Binder replacements against an aldo/keto reductase

The target is an aldo/keto reductase from Propionibacteriales, possibly just one domain of it.

Target sequence: MEYRRLGRLGHESSVLIYGAASLWEVTPDVAEASVTAALDAGVNHIDTAASYGVSEERLGGFMPAIRDRVFLASKTNERDAEAAWASINRSLERLRTDRLDLIQLHEVHNQELLDQVTGPGGALEALVRAREEGMVGEARAELSADEAAAVLDALPHEDYQSVYNEKMPI

Starting minibinder sequence: KILIIDVSYNGKVTRAMFRALDDEPLSDEEILEVIEPFAKAMTKAFNPDDDDDDSPTISYYIVD

Predicted structure:
Amino acid sequence: MEYRRLGRLGHESSVLIYGAASLWEVTPDVAEASVTAALDAGVNHIDTAASYGVSEERLGGFMPAIRDRVFLASKTNERDAEAAWASINRSLERLRTDRLDLIQLHEVHNQELLDQVTGPGGALEALVRAREEGMVGEARAELSADEAAAVLDALPHEDYQSVYNEKMPI
Amino acid sequence: KILIIDVSYNGKVTRAMFRALDDEPLSDEEILEVIEPFAKAMTKAFNPDDDDDDSPTISYYIVD
């Protein structure tokens, strides 16, 4: 497995990321076997989301045992600050961890959504608050208002989203 | 690109999904470097007693 530094984040990430969307509708035993096998293959980066069915809950079943071995990222689909804050706290609860390495705004694929999340009372305010309260990685110093904008620039390409929704059974 | 690995064992299919860091194209060598150790780990997970006749079937494909 090849590893690359995540720029100013300081984490040496595996070049392959475990896409925990695959855990949408699986049993606890299947989830643990699949993730453990990926970690044994040298993967140290897990990407999940609040909207991935039972994914966060399944990961939570063994997260305390693996938390220090992985870079853990999740996402919220909520667009306003209050709902996004509740979503982040629910993700921490489901994942059974007090901290994410990265929180992302999920599927911001047009200017209207970007204006909504970055505007007054938008979901970006919740991401900034989560960093200030230590709910997301301070080792990265990444969730100021400027760093949250950089996270938005890294959102998945629409082709990925189309392929994901149309071709993969979840 | 997304790498999908399907593991079939005892009539059940387990799916794992992997994507590239930084959205870079994955080389065939990089893909094989995860498939082989992942397949070995899943085989051990489903067959911890090392019964050679009871191995999972593993397939993979790439989605753009």

All structures and binding effects here are predictions drawn from computer models, not measurements.

1. Problem: Is the D64Y variant predicted to bind the target worse than the running best, here the starting design? Solution: No, it is predicted to bind better. Position 64 ends the binder chain, and neither aspartate nor tyrosine keeps steady contact with the target. The binder shifts its pose, but the contacts do not explain the gain. D64Y is carried forward.

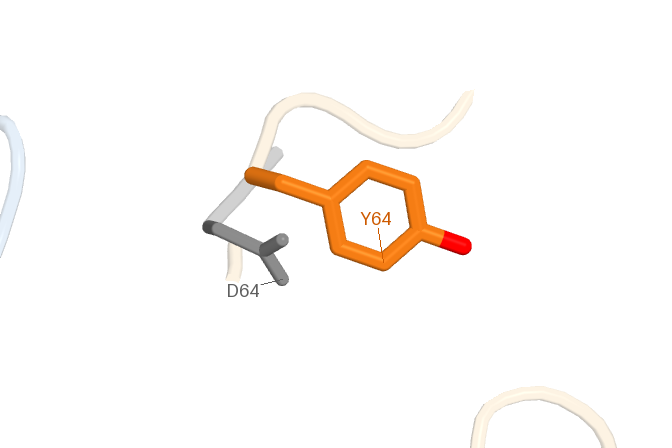
D64Y, with the old side chain gray and the new one orange; target residues, blue in these close-ups, are too distant to appear. In every panel, a dashed line is a polar contact in that particular model; only those that persist from model to model count as bonds in the text.

2. Problem: Should R15Y/L21I/F38I be carried forward? Solution: No; it is predicted to undermine binding severely. In the running best, the backbone of strand residue R15 hydrogen-bonds to target S34, and helix residue F38 packs against target A37 and A38. Loop residue L21 rests on target R4, L6, S13, V15 and I17. The variant cannot be placed on the target with confidence, so its contacts are unknown and no single replacement can be blamed.

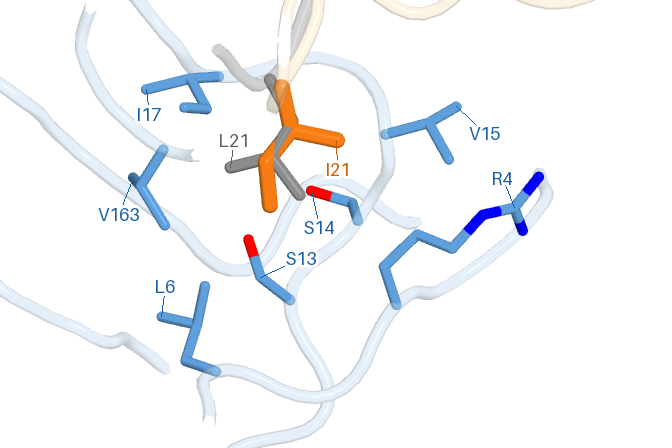
L21I beside target R4, L6, S13, V15 and I17.

3. Problem: What's the verdict on P37A? Solution: Unfavourable, with much weaker predicted binding. Proline and alanine at this position in the binder's helix both touch target A41, so the local contact offers no explanation. However, the pose shifts: binder M17 loses its packing on target G19 and A21, and binder I31 leaves target L16. These losses may outweigh new contacts with target E2 and S34. The running best keeps its proline.

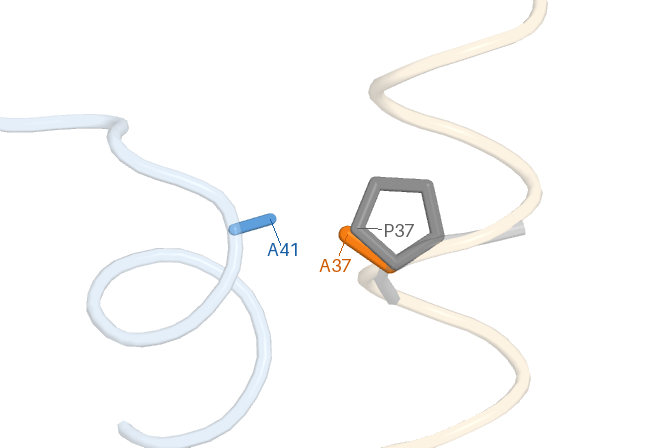
P37A beside target A41.

4. Problem: Does L21Q weaken the interaction between the binder and the target? Solution: Yes, the modelled interaction weakens. Glutamine keeps leucine's backbone hydrogen bond with target V15 and its packing on I17, and adds hydrogen bonds to target S13 and the S14 backbone. But the pose shifts, and packing on target R4, L6, S13 and V15 disappears. The new polar contacts probably fail to repay leaving this largely nonpolar patch uncovered. L21 stays.

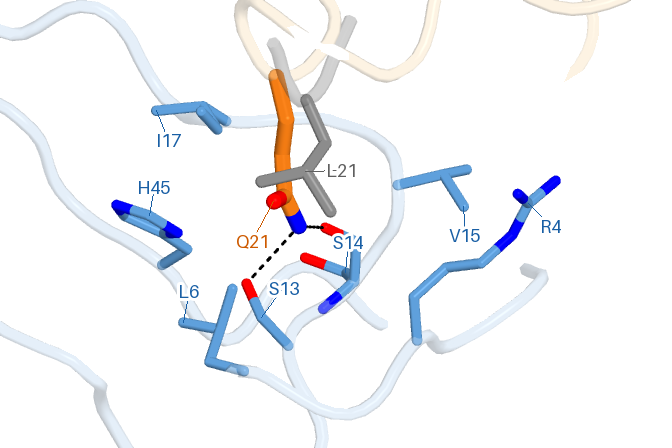
L21Q among target R4, L6, S13, S14, V15 and I17.

5. Problem: Is the P56A variant worse at binding the target than the running best? Solution: Yes, it is predicted to be far worse. Neither residue at this binder loop position holds a target contact. The pose nevertheless moves, breaking the salt bridge from binder D22 to target R140 and packing on target V15 and L16. Proline restricts the backbone, so removing it may act indirectly through the binder's shape. P56 is retained.

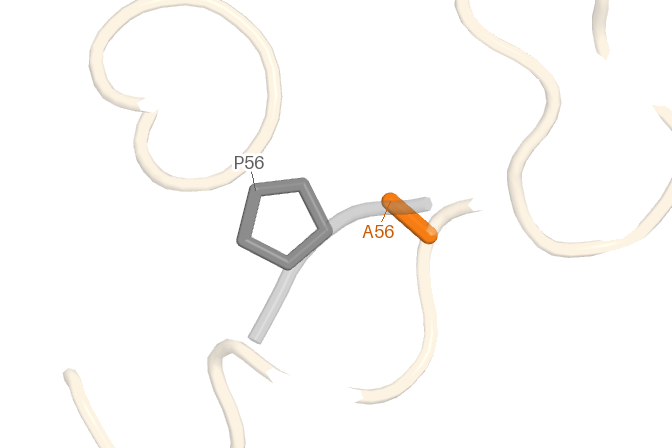
P56A, with no target residue near enough to draw.

6. Problem: Should F38H go into the next design? Solution: It is optional; predicted binding is about the same. The binder's phenylalanine packs on target A37 and A38, whereas histidine hydrogen-bonds to target S34. As the pose shifts, binder D22 also swaps its salt bridge from target R140 to R4. The polar ring seems to trade one useful contact for another. The running best keeps F38.

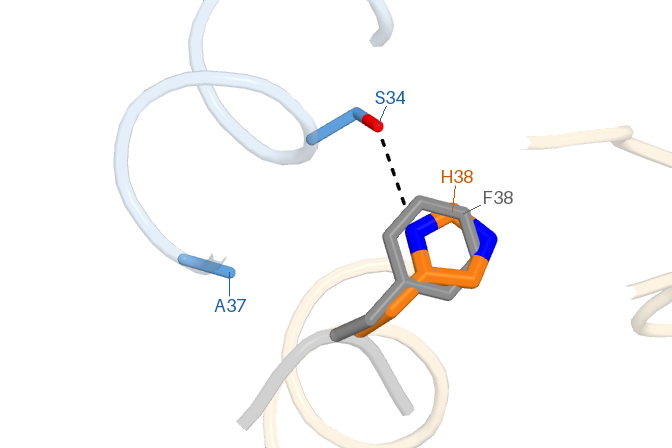
F38H near target S34 and A37, with the old binder laid onto the new pose.

7. Problem: What's the verdict on R15V/E24K/I31M? Solution: Unfavourable, as predicted binding falls sharply. Binder V15 keeps the backbone hydrogen bond to target S34, adds one to Y18 and packs on target V30. In the binder's loop, E24 has a salt bridge with target R4, which the like-charged lysine only grazes. In the helix, M31 loses isoleucine's contact with target L16. The charge reversal is a plausible cause, but it is not isolated and the pose shifts. None is kept.

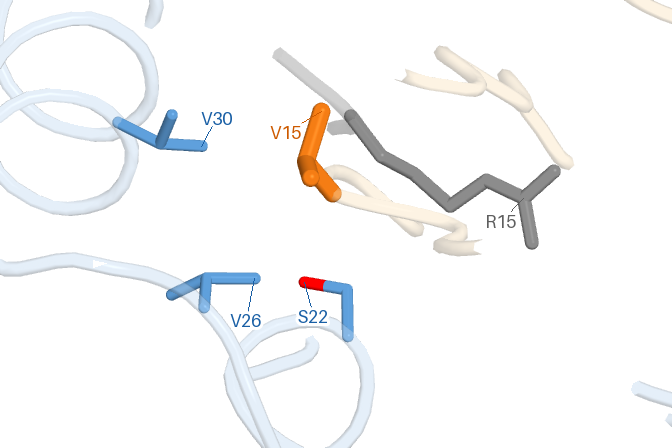
R15V near target S22, V26 and V30.

8. Problem: Does T14H/M17E/A41Q weaken the interaction with the target? Solution: No, the predicted interaction tightens. On the binder's strand, H14 keeps threonine's packing on target V30 and S34, reaches S22 and hydrogen-bonds to S34. Binder E17 gives up methionine's packing but retains the backbone pairing with target G19, and its backbone gains a hydrogen bond to target S22. On the helix, alanine touches only target A37, while Q41 also covers A33 and T36 and hydrogen-bonds to D40. These additions may outweigh salt bridges to target D47 and R140 lost as the pose shifts. All three are carried forward and share the credit.

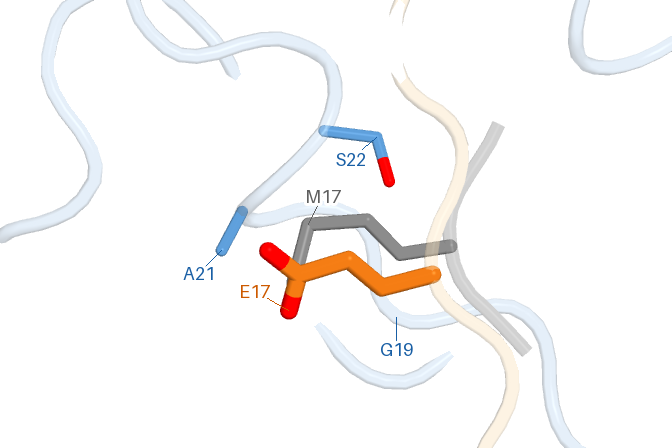
M17E beside target G19, A21 and S22.

9. Problem: Is the P37M variant worse at binding than the running best? Solution: No, it is predicted to be equivalent. Methionine packs on target A37, D40 and A41, just as the binder's proline now does. Its extra length finds no new partner, which may be why little changes, even though binder R19 regains its salt bridge with target D47. P37 stays.

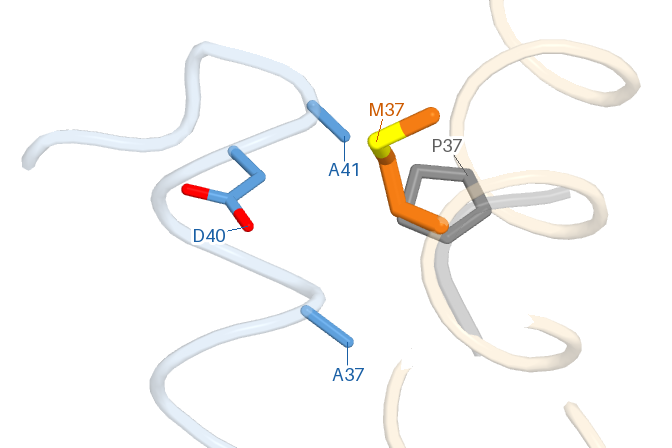
P37M against target A37, D40 and A41.

10. Problem: Should L32Q be adopted? Solution: It is optional; binding seems unaffected in the model. Neither leucine nor glutamine at this binder helix position engages the target steadily, so a polar side chain apparently costs little. Binder L21 loses its packing on target R4 without evident harm. The running best is unchanged.

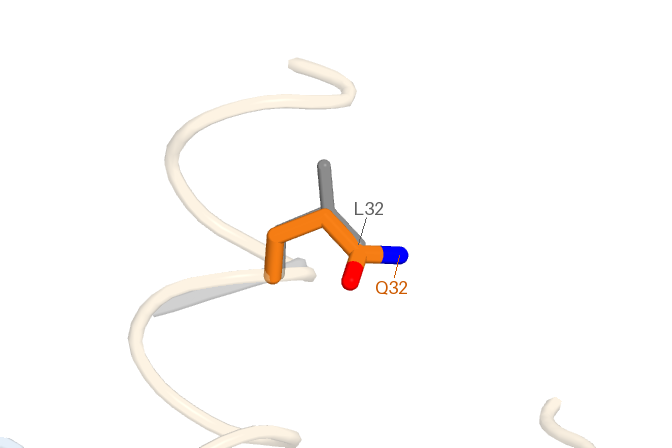
L32Q, with no target residue close enough to show.

11. Problem: What's the verdict on L3I/D22E? Solution: Unfavourable, with weaker predicted binding. Position 3, in the binder's first strand, only brushes target L16 with either side chain. In the loop, D22 forms a salt bridge with target R4, but the longer glutamate merely skims target L6, R140 and Q161. Binder H14 and E17 also lose hold of target S22. These losses together may explain the drop, though neither replacement is tested alone. Both are discarded.

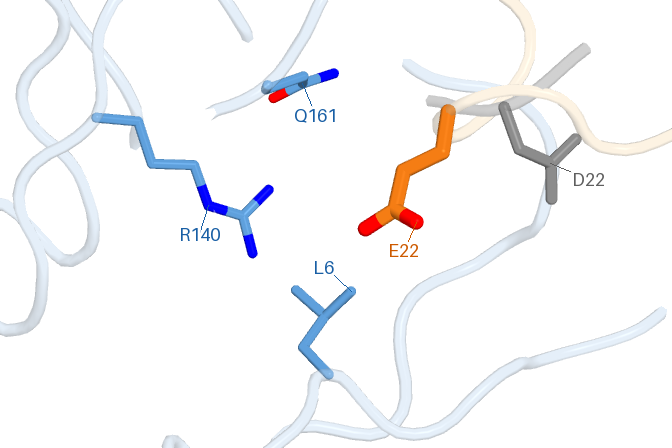
D22E near target L6, R140 and Q161, with the old binder laid onto the new pose.

12. Problem: Does L21S/E24Y/E33V weaken the interaction? Solution: No, the modelled interaction is essentially unaffected. Binder S21 loses all of leucine's steady contacts, including the backbone bond with target V15, and binder D22 loses its salt bridge. However, Y24 packs on target R4 and V15 and hydrogen-bonds to E2, where glutamate currently only brushes R4. Helix position 33 makes marginal contact either way. The tyrosine may cover part of the patch that leucine vacates. The running best stands.

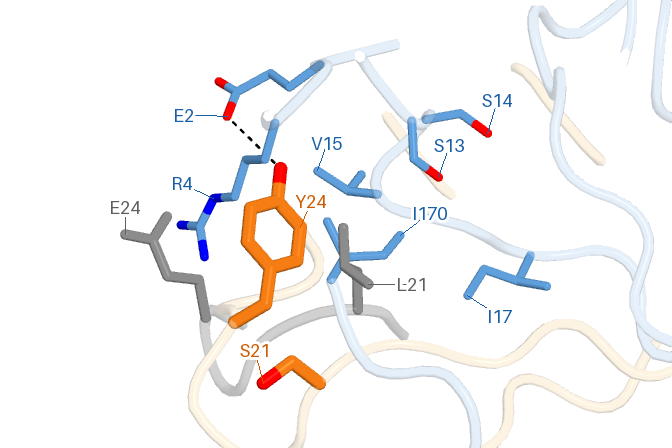
L21S and E24Y near target E2, R4, S13, V15 and I17.

13. Problem: Is the V34I variant a poorer binder than the running best? Solution: No, the two are predicted to be comparable. In the binder's helix, isoleucine keeps valine's packing on target A41 and also reaches L16. The slightly larger nonpolar side chain fits, but the added contact seems too modest to matter. V34 stays.

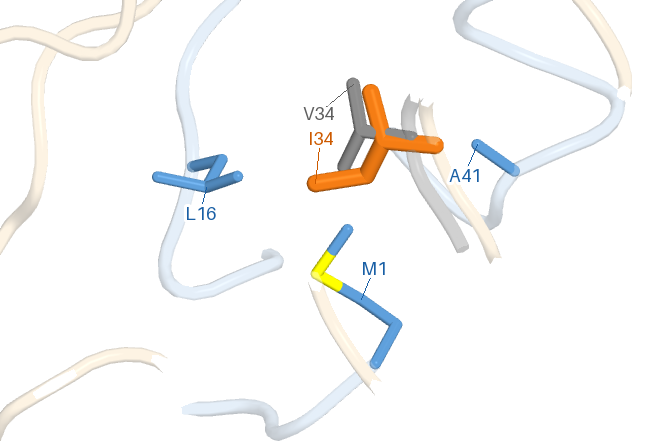
V34I near target M1, L16 and A41.

14. Problem: Should E17T/L21N/F38K go into the next design? Solution: No; it is predicted to damage binding badly. The binder adopts a different pose. Its T17 and N21 lose the backbone pairing with target G19 and V15, along with leucine's packing. Binder K38 leaves phenylalanine's site on target S34, A37 and A38 and only grazes target D159. Replacing two hydrophobic anchors with polar residues may dislodge the binder, but the individual effects cannot be separated.

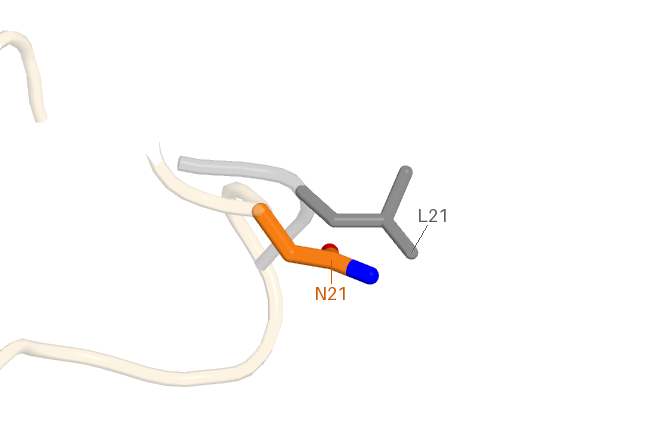
L21N, with the old binder laid onto the new pose and no target residue near enough to draw.

15. Problem: What's the verdict on H14S/P37A? Solution: Unfavourable; computed binding is much weaker. Binder S14 only skims target V30, giving up histidine's packing and its hydrogen bond to target S34. Binder A37 still touches target A37 and A41, but no longer D40. Serine is probably too short to fill the histidine's site, although the alanine may contribute to the loss. Neither is kept.

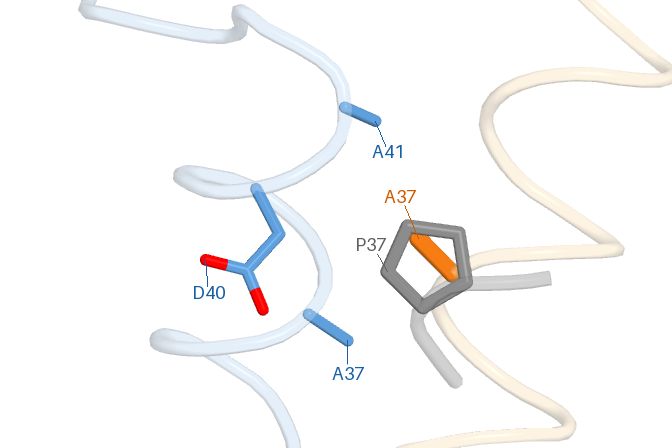
P37A beside target A37, D40 and A41.

16. Problem: Does H14F weaken the interaction with the target? Solution: Yes, the predicted interaction weakens greatly. Phenylalanine packs on target S22, V30 and S34 as histidine does, and even reaches V26. It cannot hydrogen-bond to S34, however, and binder E17 loses its backbone bond to target S22. This suggests that a site flanked by serines needs polarity as well as bulk. H14 stays.

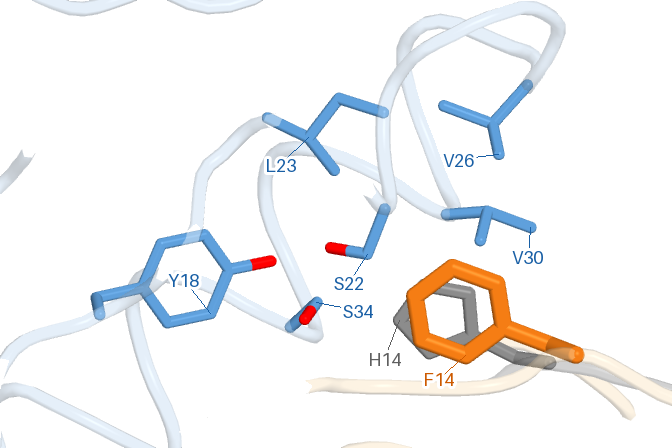
H14F among target S22, V26, V30 and S34.

17. Problem: Is the P37A/A45V variant worse at binding than the running best? Solution: No, it is predicted to be better. Binder A37 touches only target A37, losing proline's contacts with target D40 and A41. Further along the binder's helix, V45 packs on target D29, V30 and A33, where alanine hardly reaches the surface. Since both earlier variants with P37A fare badly, valine's added packing is the likelier source of the gain, but A45V is never tested alone. Both are carried forward.

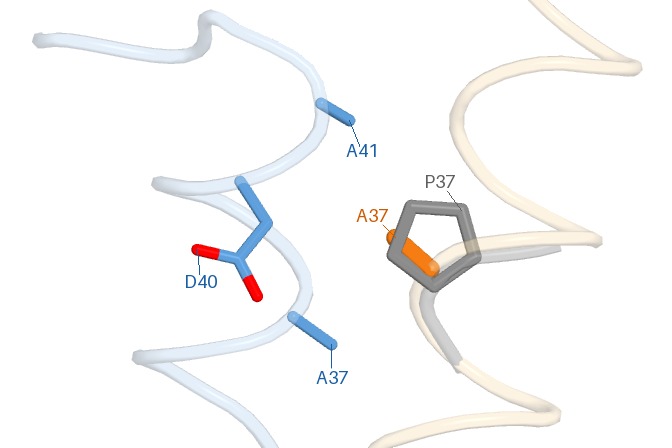
P37A next to target A37, D40 and A41.

18. Problem: Should E36D be carried forward? Solution: It is optional; expected binding hardly changes. Neither acidic side chain at this binder helix position makes steady target contact, so shortening it while keeping the charge plausibly matters little. E36 stays.

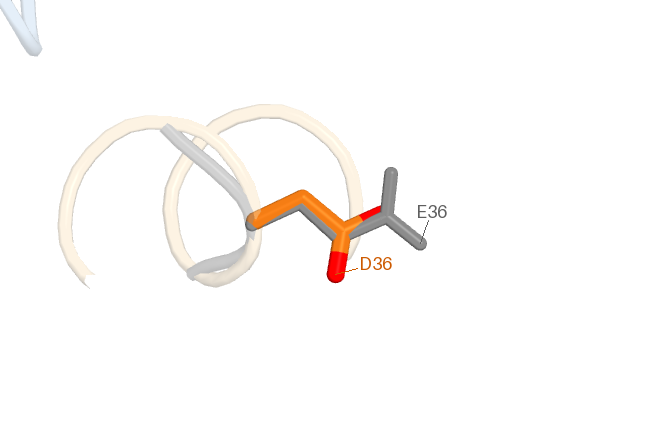
E36D, with no target residue within drawing range.

The overall best design carries T14H/M17E/P37A/A41Q/A45V/D64Y. It is predicted to bind far better than the starting design, with a confidently modelled interface.

Final sequence: KILIIDVSYNGKVHRAEFRALDDEPLSDEEILEVIEAFAKQMTKVFNPDDDDDDSPTISYYIVY

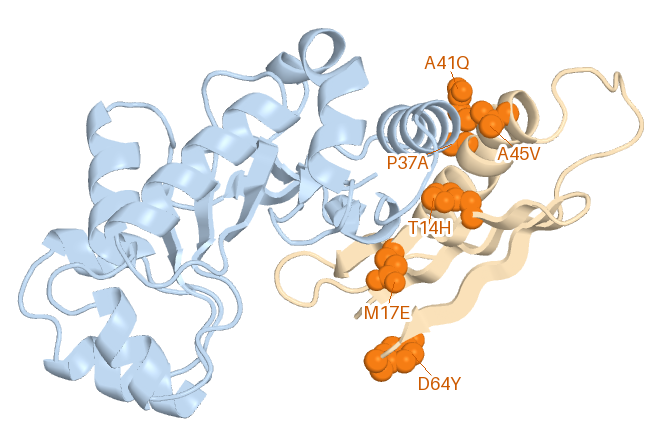
The final complex, with the target pale blue, the binder pale orange and side chains that differ from the start as orange spheres.

The predictions favour a binder whose backbone at positions 17, 19 and 21 pairs with target G19, I17 and V15. Around this pairing, binder F18 covers target L16, Y18, A38 and V43, and R19 forms a salt bridge with target D47. Position 14 does best with histidine, which both packs and hydrogen-bonds to target S34. Leucine suits position 21, over target L6, V15 and I17, although serine is tolerated in a variant with tyrosine at 24.

Along the target helix from D29 to D40, the favoured design offers F38 and M42 for packing, Q41 to reach target D40, and a modest nonpolar side chain, valine, at 45. Histidine also serves at 38. Binder positions 32, 34 and 36 accept the replacements tried, while the outcome with alanine at 37 depends on the rest of the design.

The models argue against phenylalanine at binder position 14, glutamine alone at 21, and alanine in place of P56. Serine at 14 and lysine at 24, facing target R4, are also suspect, though seen only in combinations. Positions without steady target contact, such as 56 and 64, can still change predicted binding and deserve care.